The target is an SMI1/KNR4 family protein from Commensalibacter communis.

Target sequence: MDEQDFIQKLEQYSALLTQHNAEVIGCTKEQIRELEAFHKIQLPTFYKIYLRYFGVTAGTLFLGSDAYYDCLIGSDNITQGFIELLHENNITPPDHLFAILLHQGYAGEFFITKPYMDDPIIYNYCEGRNIQEDSLFSKNILRLFQEHIDYWKKGIIKAL

Starting binder: RWRERLEAKISGRPPTFSEVKLAVDQLAAIRDGEAVPSPRPEVLVEVLSRSENPNVREAIAEAISAL

A model of the two together, with the target as the first chain:
């Protein structure tokens, strides 16, 4: 998927959320620079684009989990939490792991950072299992958006 | 640790999208023959018992019944 197609999909999801009274706030360019500086990494292009739309808050998408900017940075960031989770389960954390989601300290998703990376492979982990390779970040996040919308349409959750 | 955080989050409120999705995905993995010791069965029962949404309860109950 090229960047413009991805941006179009992000804009469609953002519009749907705001049309249904969800709060949607993206990261600023300064916040992304601070995030890269804090971790001493270069983030993938597609993840930075995603953060510009949904990095601070996105309705109920990640409510109850840790995925937003305030959890990505700082001394108690979720990358550190994910590393600790893997150690507690006798799994050696991969080098250059960057966590994008930590669900209540027992499950989450990450990618391996590299300079000049566009669309990284996402890995998932849940306590009691092994690390699993999923799909590219762009496919992973768009699938998650659709699942969120579908759960809302089916009445499984009450709000976007 | 995770149990304490989960209990605090589901007590007195509907489950979030992330909570339901993770529970359903974990139960589907168990149904498909994967060994999934976490979330532990008592956590899944608590999520099921506290959901007021019948579609959520049905999805979780169907996944549990396939175990």
């Amino acid at each position: 998927m090229d960047e413009q197609d991805f941006i179009q999909k992000l804009e469609q999801y953002s519009a749907l959320l705001t049309q249904h009274n969800a709060e949607v706030i993206g990261c600023t360019k300064e916040q992304i620079r601070e995030l890269e500086a804090f971790h001493k990494i270069q983030l993938p292009t597609f993840y930075k684009i995603y953060l510009r739309y949904f990095g601070v808050t996105a309705g109920t998408l990640f409510l109850g989990s840790d995925a937003y900017y305030d959890c990505l940075i700082g001394s108690d960031n979720i990358t550190q939490g994910f590393i600790e989770l893997l150690h507690e389960n006798n799994i050696t954390p991969p080098d250059h792991l960057f966590a994008i989601l930590l669900h209540q300290g027992y499950a989450g998703e990450f990618f391996i950072t590299k300079p000049y990376m566009d669309d990284p492979i996402i890995y998932n982990y849940c306590e009691g299992r092994n690390i699993q390779e999923d799909s590219l970040f762009s496919k992973n996040i768009l699938r998650l958006f659709q699942e969120h919308i579908d759960y809302w349409k089916k009445g499984i959750i009450k709000a976007l | 640790r995770w149990r304490e955080r989960l209990e605090a989050k589901i007590s007195g409120r509907p489950p979030t999208f992330s909570e339901v999705k993770l529970a359903v995905d974990q139960l589907a993995a168990i149904r498909d023959g994967e060994a999934v010791p976490s979330p532990r069965p008592e956590v899944l029962v608590e999520v099921l018992s506290r959901s007021e949404n019948p579609n959520v309860r049905e999805a979780i109950a169907e996944a549990i019944s396939a175990l």

All structures and binding outcomes here are computed predictions, not measurements.

What does arginine in place of Phe17, in the binder's second helix, do?

Prediction: Binding is expected to diminish sharply. Phe17 nestles among the target's Leu61, Leu144, Glu147, His148, Tyr151 and Ile157, whereas the variant has no reliable placement. This largely nonpolar pocket probably resists burying a charge.

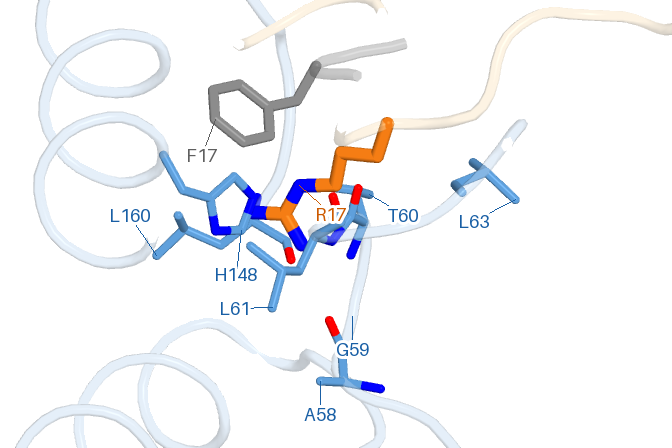
Arginine (new, orange) in place of Phe17 (old, gray), overlaid on the earlier pose, with target residues including Leu61 and His148 in blue. Dashes in these pictures mark polar contacts in a single prediction; the text goes by what most predictions agree on, which may be fewer bonds.

How about valine in place of Leu6, glutamate in place of Lys9 and histidine in place of Phe17?

Prediction: These are predicted to diminish binding greatly. Leu6 grazes the target's Gln104, and Lys9 lies against its Gly64 and Gln104, but the variant docks uncertainly. A polar ring in the pocket is a plausible cause, though it is not tested alone.

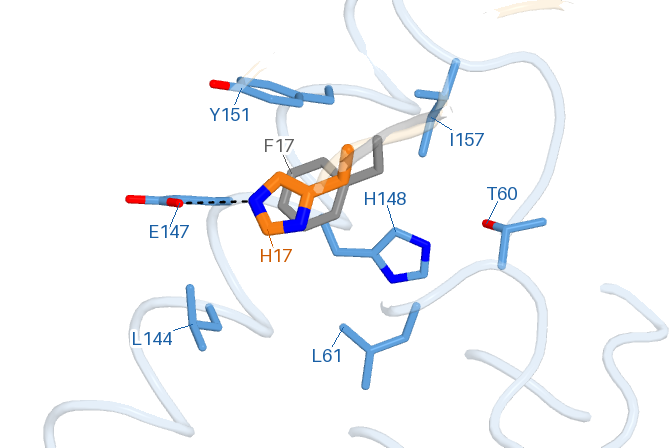
Histidine in place of Phe17, among target Leu61, His148 and Tyr151.

What follows from leucine in place of Lys21, in the second helix?

Prediction: Modelled binding diminishes, with no dependable pose. Lysine lays its hydrocarbon stem along target Leu144 and Tyr151 and forms a salt bridge with Glu147. Leucine cannot pair charges, which may explain the loss.

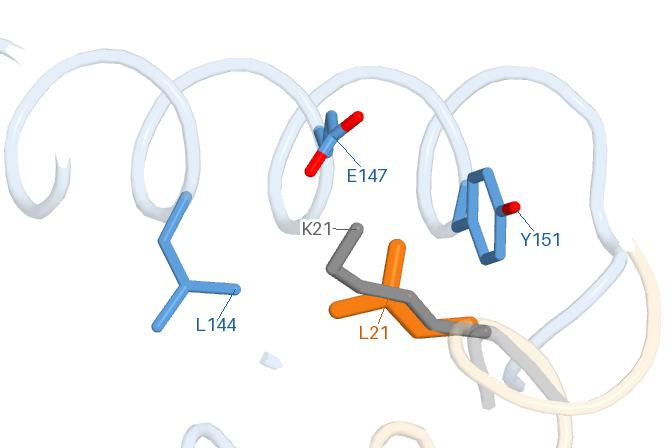
Leucine in place of Lys21, beside target Leu144, Glu147 and Tyr151.

What happens with histidine in place of Ala59, in the fourth helix?

Prediction: This is predicted to boost binding, and the variant becomes the working design. Alanine makes no lasting contact, while histidine hydrogen-bonds to target Tyr151 and rests against both it and Ile156. The longer, polar side chain appears to extend the interface beside the pocket.

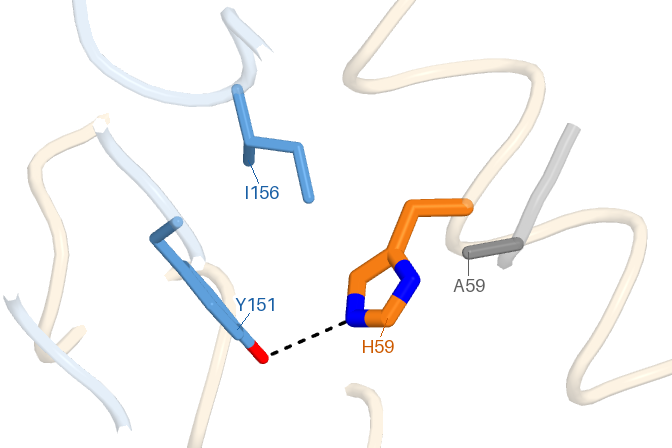
Histidine in place of Ala59, with target Tyr151 and Ile156.

How does the working design respond to aspartate in place of Thr16, tyrosine in place of Phe17 and arginine in place of Glu19?

Prediction: Computed binding diminishes steeply, and no convincing complex emerges. Thr16, in a loop, hydrogen-bonds to the backbone of target Leu63, and Glu19 to target Gln104. Altering both while adding a hydroxyl to the pocket may disrupt several neighbouring contacts at once.

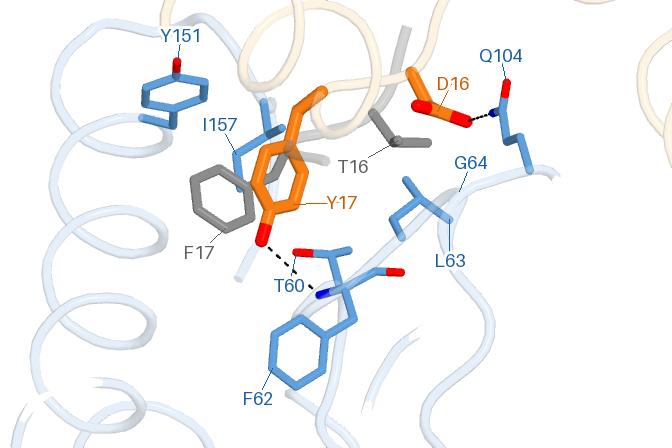
Tyrosine in place of Phe17 and aspartate in place of Thr16, near target Leu63 and Tyr151.

What about arginine in place of Trp2, phenylalanine in place of Leu6 and leucine in place of Lys21?

Prediction: The set is predicted to diminish binding. The binder shifts, its first helix pairing Arg2 with target Asp76 and setting Phe6 against target Asp66 and Gln104. Leu21 keeps target Tyr151 but loses Leu144 and the Glu147 salt bridge. The new contacts apparently fail to compensate.

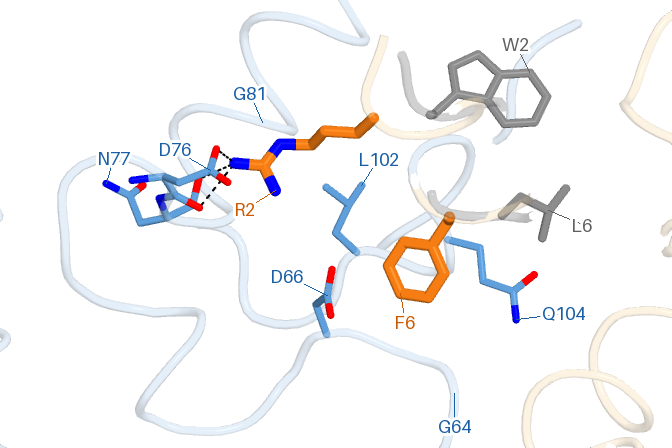
Arginine in place of Trp2 and phenylalanine in place of Leu6, near target Asp66, Asp76 and Gln104.

What results from leucine in place of Lys21, tyrosine in place of Pro37 and isoleucine in place of Asn53?

Prediction: Expected binding diminishes severely, leaving the placement unresolved. In the working design's loops, Pro37 touches target Gly128, and Asn53 hydrogen-bonds to the target backbone at Gly155 and Ile156. Isoleucine's side chain cannot form such bonds, which may compound the loss of lysine.

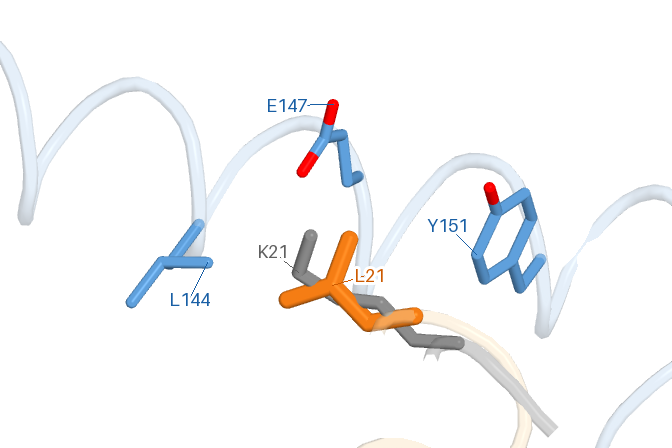
Leucine in place of Lys21, near target Leu144, Glu147 and Tyr151.

How do leucine in place of Phe17, isoleucine in place of Glu19 and leucine in place of Ala29 fare?

Prediction: They greatly diminish predicted binding, and no trustworthy pose results. The second helix gives up its aromatic ring and its hydrogen bond to target Gln104; Ala29 only brushes target Arg129. Nonpolar character alone seems insufficient.

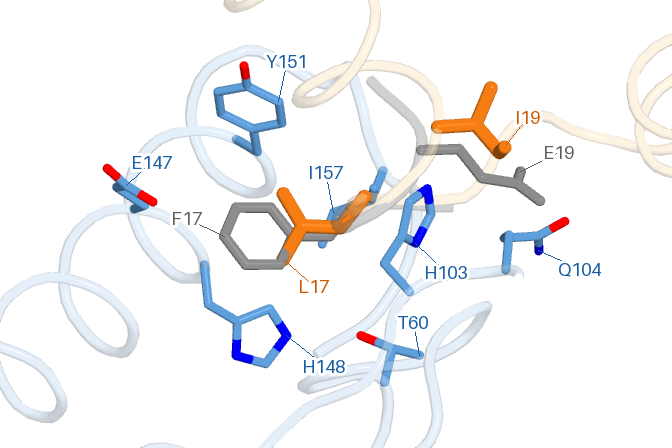
Leucine in place of Phe17 and isoleucine in place of Glu19, near target Gln104 and Tyr151.

What of histidine in place of Ile10, tyrosine in place of Glu19 and lysine in place of Asn53?

Prediction: Binding is predicted to diminish drastically, with no clear docking position. Ile10 scarcely reaches target Gln104, so replacing the hydrogen-bonding Glu19 and Asn53 is the likelier cause, though neither is isolated.

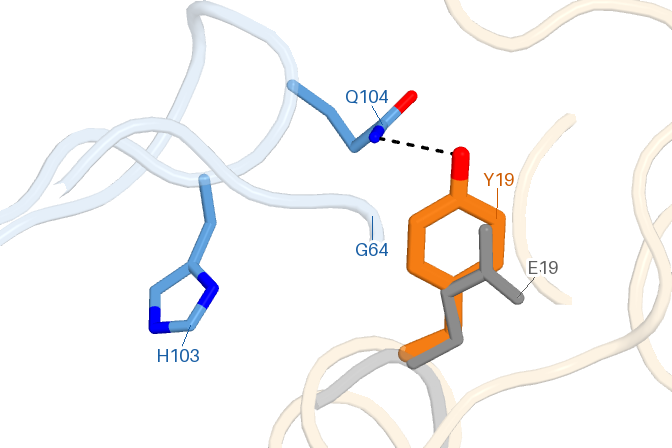
Tyrosine in place of Glu19, near target Gly64, His103 and Gln104.

What comes of valine in place of Thr16, glutamine in place of Phe17 and histidine in place of Asn55?

Prediction: Modelled binding diminishes heavily, and the arrangement is uncertain. Valine lacks threonine's hydroxyl, glutamine brings polarity to the pocket, and histidine may disturb Asn55's fit against target Gly155 and Ile156. Any of these could contribute.

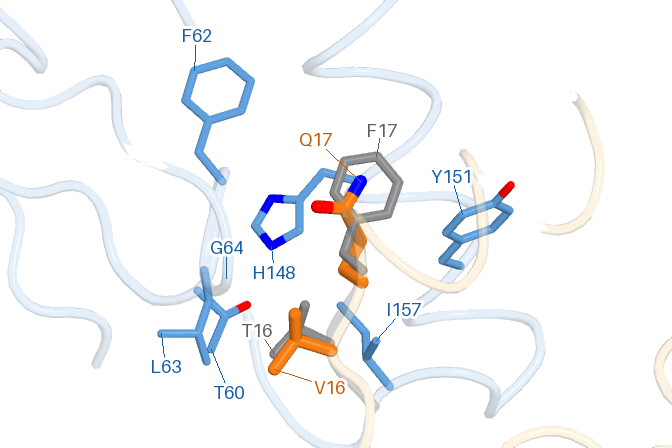
Glutamine in place of Phe17 and valine in place of Thr16, near target Leu63 and His148.

What does alanine in place of Ile10, in the first helix, do?

Prediction: Expected binding is essentially unchanged, and the working design keeps isoleucine. Its faint touch on target Gln104 disappears, suggesting that this contact contributes little.

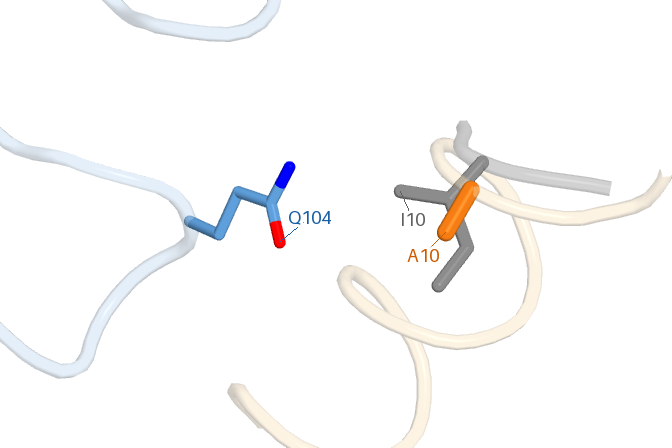
Alanine in place of Ile10, with target Gln104.

How about tyrosine in place of Glu4, leucine in place of Ser18 and aspartate in place of Glu19?

Prediction: Together they boost predicted binding, and all are kept. Ser18's hydrogen bond to target Ser65 gives way to leucine packing against target Phe62, Leu101 and His103. Asp19 hydrogen-bonds to target His103 as well as Gln104, which Tyr4 merely skims. Covering a nonpolar patch plausibly helps, but the credit cannot be divided.

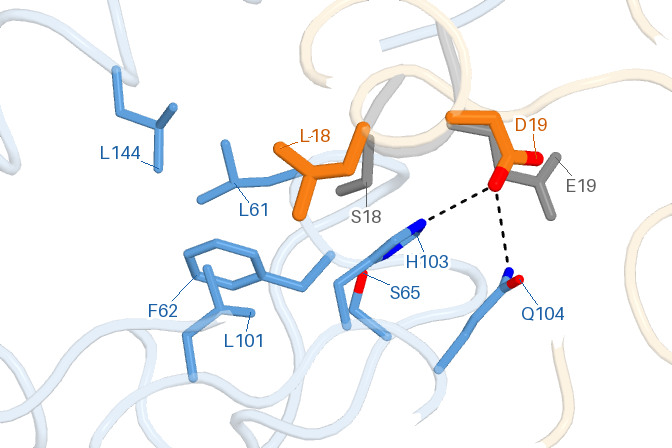
Leucine in place of Ser18 and aspartate in place of Glu19, near target Phe62, Leu101 and His103.

What happens with arginine in place of Trp2 alone?

Prediction: It is predicted to diminish binding. Tryptophan lies against target Gly81 and Gly105; arginine forms salt bridges with target Glu88 and Glu127 and bonds to the Gly105 backbone. In this setting, charge pairs may not repay the lost ring packing.

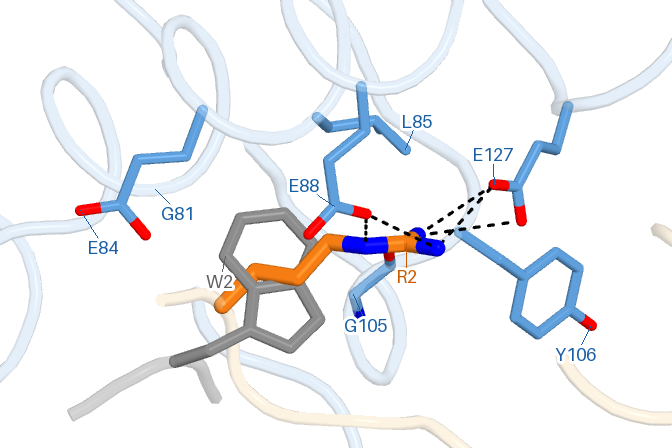
Arginine in place of Trp2, near target Glu88, Gly105 and Glu127.

What is the effect of isoleucine in place of Lys9, in the first helix?

Prediction: Computed binding gets a boost, and isoleucine joins the working design. Both side chains touch target Gln104, but isoleucine may do so without the cost of sheltering a charge. Elsewhere, binder Gln26 and Val36 gain hydrogen bonds to the target backbone while Asp19 loses its bond to target Gln104, so the benefit could be indirect.

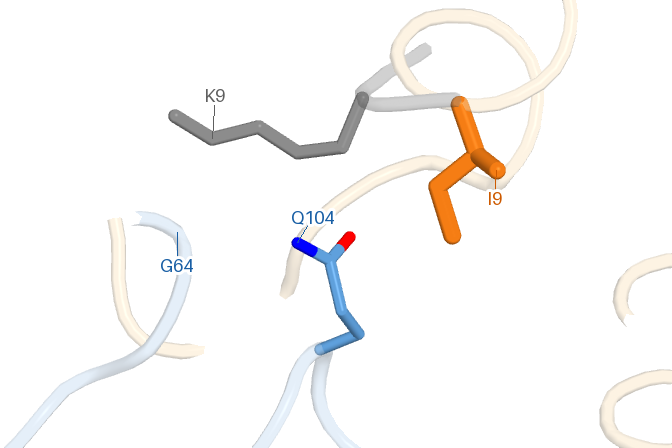
Isoleucine in place of Lys9, beside target Gly64 and Gln104.

What follows from serine in place of Pro14, arginine in place of Asp25 and leucine in place of Pro41?

Prediction: The trio is predicted to boost binding and is carried forward. The contacts do not explain why. Loop position 14 has no steady partner either way, Leu41 loses proline's contact with target Tyr106, and Arg25 brings a like charge near target Arg129.

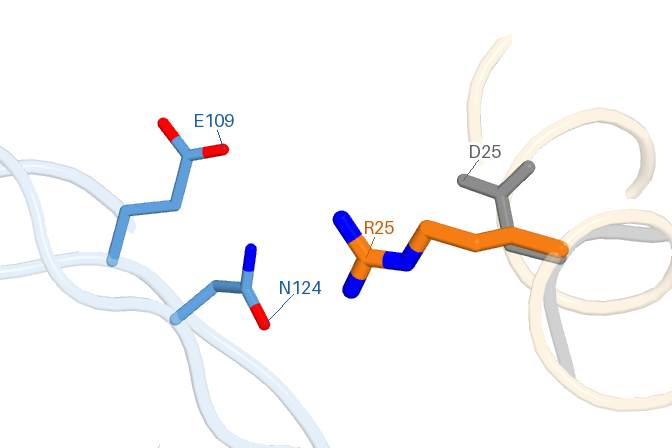
Arginine in place of Asp25, with target Glu109 and Asn124.

On this working design, what does arginine in place of Trp2 do?

Prediction: Modelled binding holds about level, and tryptophan stays. Trp2 now rests on target Asp66, whereas arginine lies against target Leu85 and Gly105 and pairs with Glu88. The cost of this replacement seems to depend on the surrounding design.

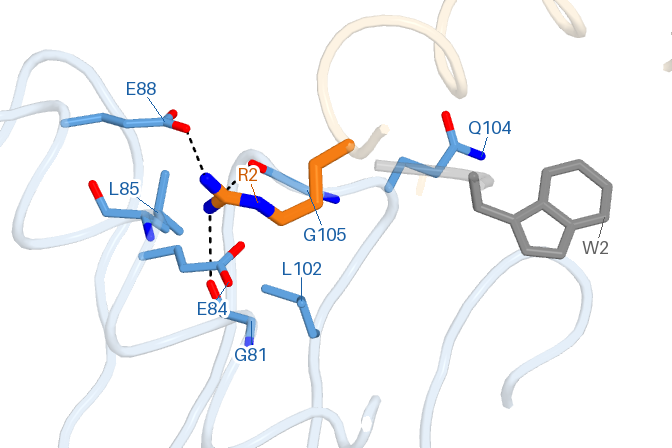
Arginine in place of Trp2, with the old binder overlaid on the new pose, near target Leu85, Glu88 and Gly105.

How do tyrosine in place of Phe17, alanine in place of Glu34 and arginine in place of His59 fare?

Prediction: They are predicted to diminish binding greatly. Tyr17 occupies the pocket and hydrogen-bonds to the backbone of target Leu144. However, Ala34 forfeits the salt bridge to target Arg129, and Arg59 loses histidine's bond to target Tyr151 and its contact with Ile156. These losses may matter as much as the added hydroxyl.

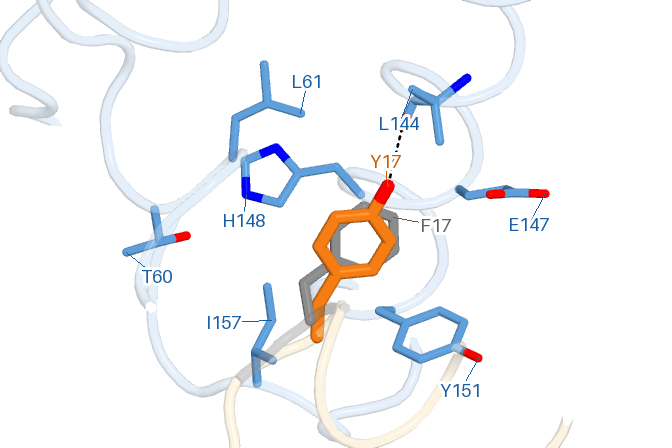
Tyrosine in place of Phe17, among target Leu61, Leu144 and Tyr151.

The best design, predicted to bind far better than the start, carries Tyr4, Ile9, Ser14, Leu18, Asp19, Arg25, Leu41 and His59.

Final binder: RWRYRLEAIISGRSPTFLDVKLAVRQLAAIRDGEAVPSPRLEVLVEVLSRSENPNVREHIAEAISAL

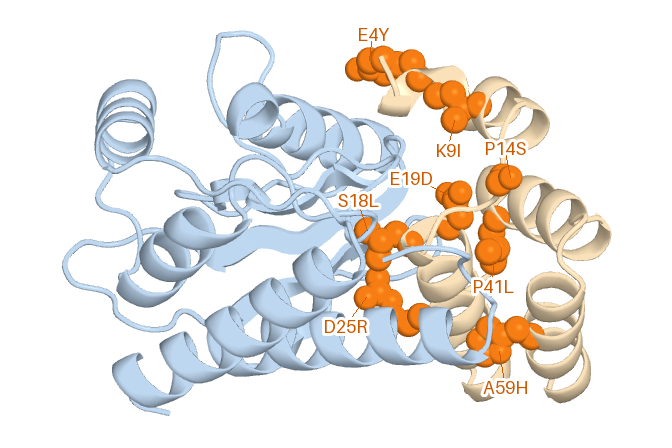
The final complex, with the target pale blue, the binder pale orange and changed side chains as orange spheres.

The predictions favor an interface built on the binder's second helix: phenylalanine at 17 in the target pocket lined by Leu61 and Tyr151, leucine at 18 against target Phe62 and Leu101, aspartate at 19 bonding to target His103, and lysine at 21 pairing with target Glu147. Around that core, they favor isoleucine at 9 and histidine at 59. Keeping the polar contacts of binder Thr16, Glu34, Asn53 and Asn55 also looks useful, although this evidence, like that for 18 and 19, comes from combined replacements. They disfavor arginine at 17 and leucine at 21, and every variant lacking Phe17 fares far worse. Extra salt bridges from position 2 bring no predicted gain.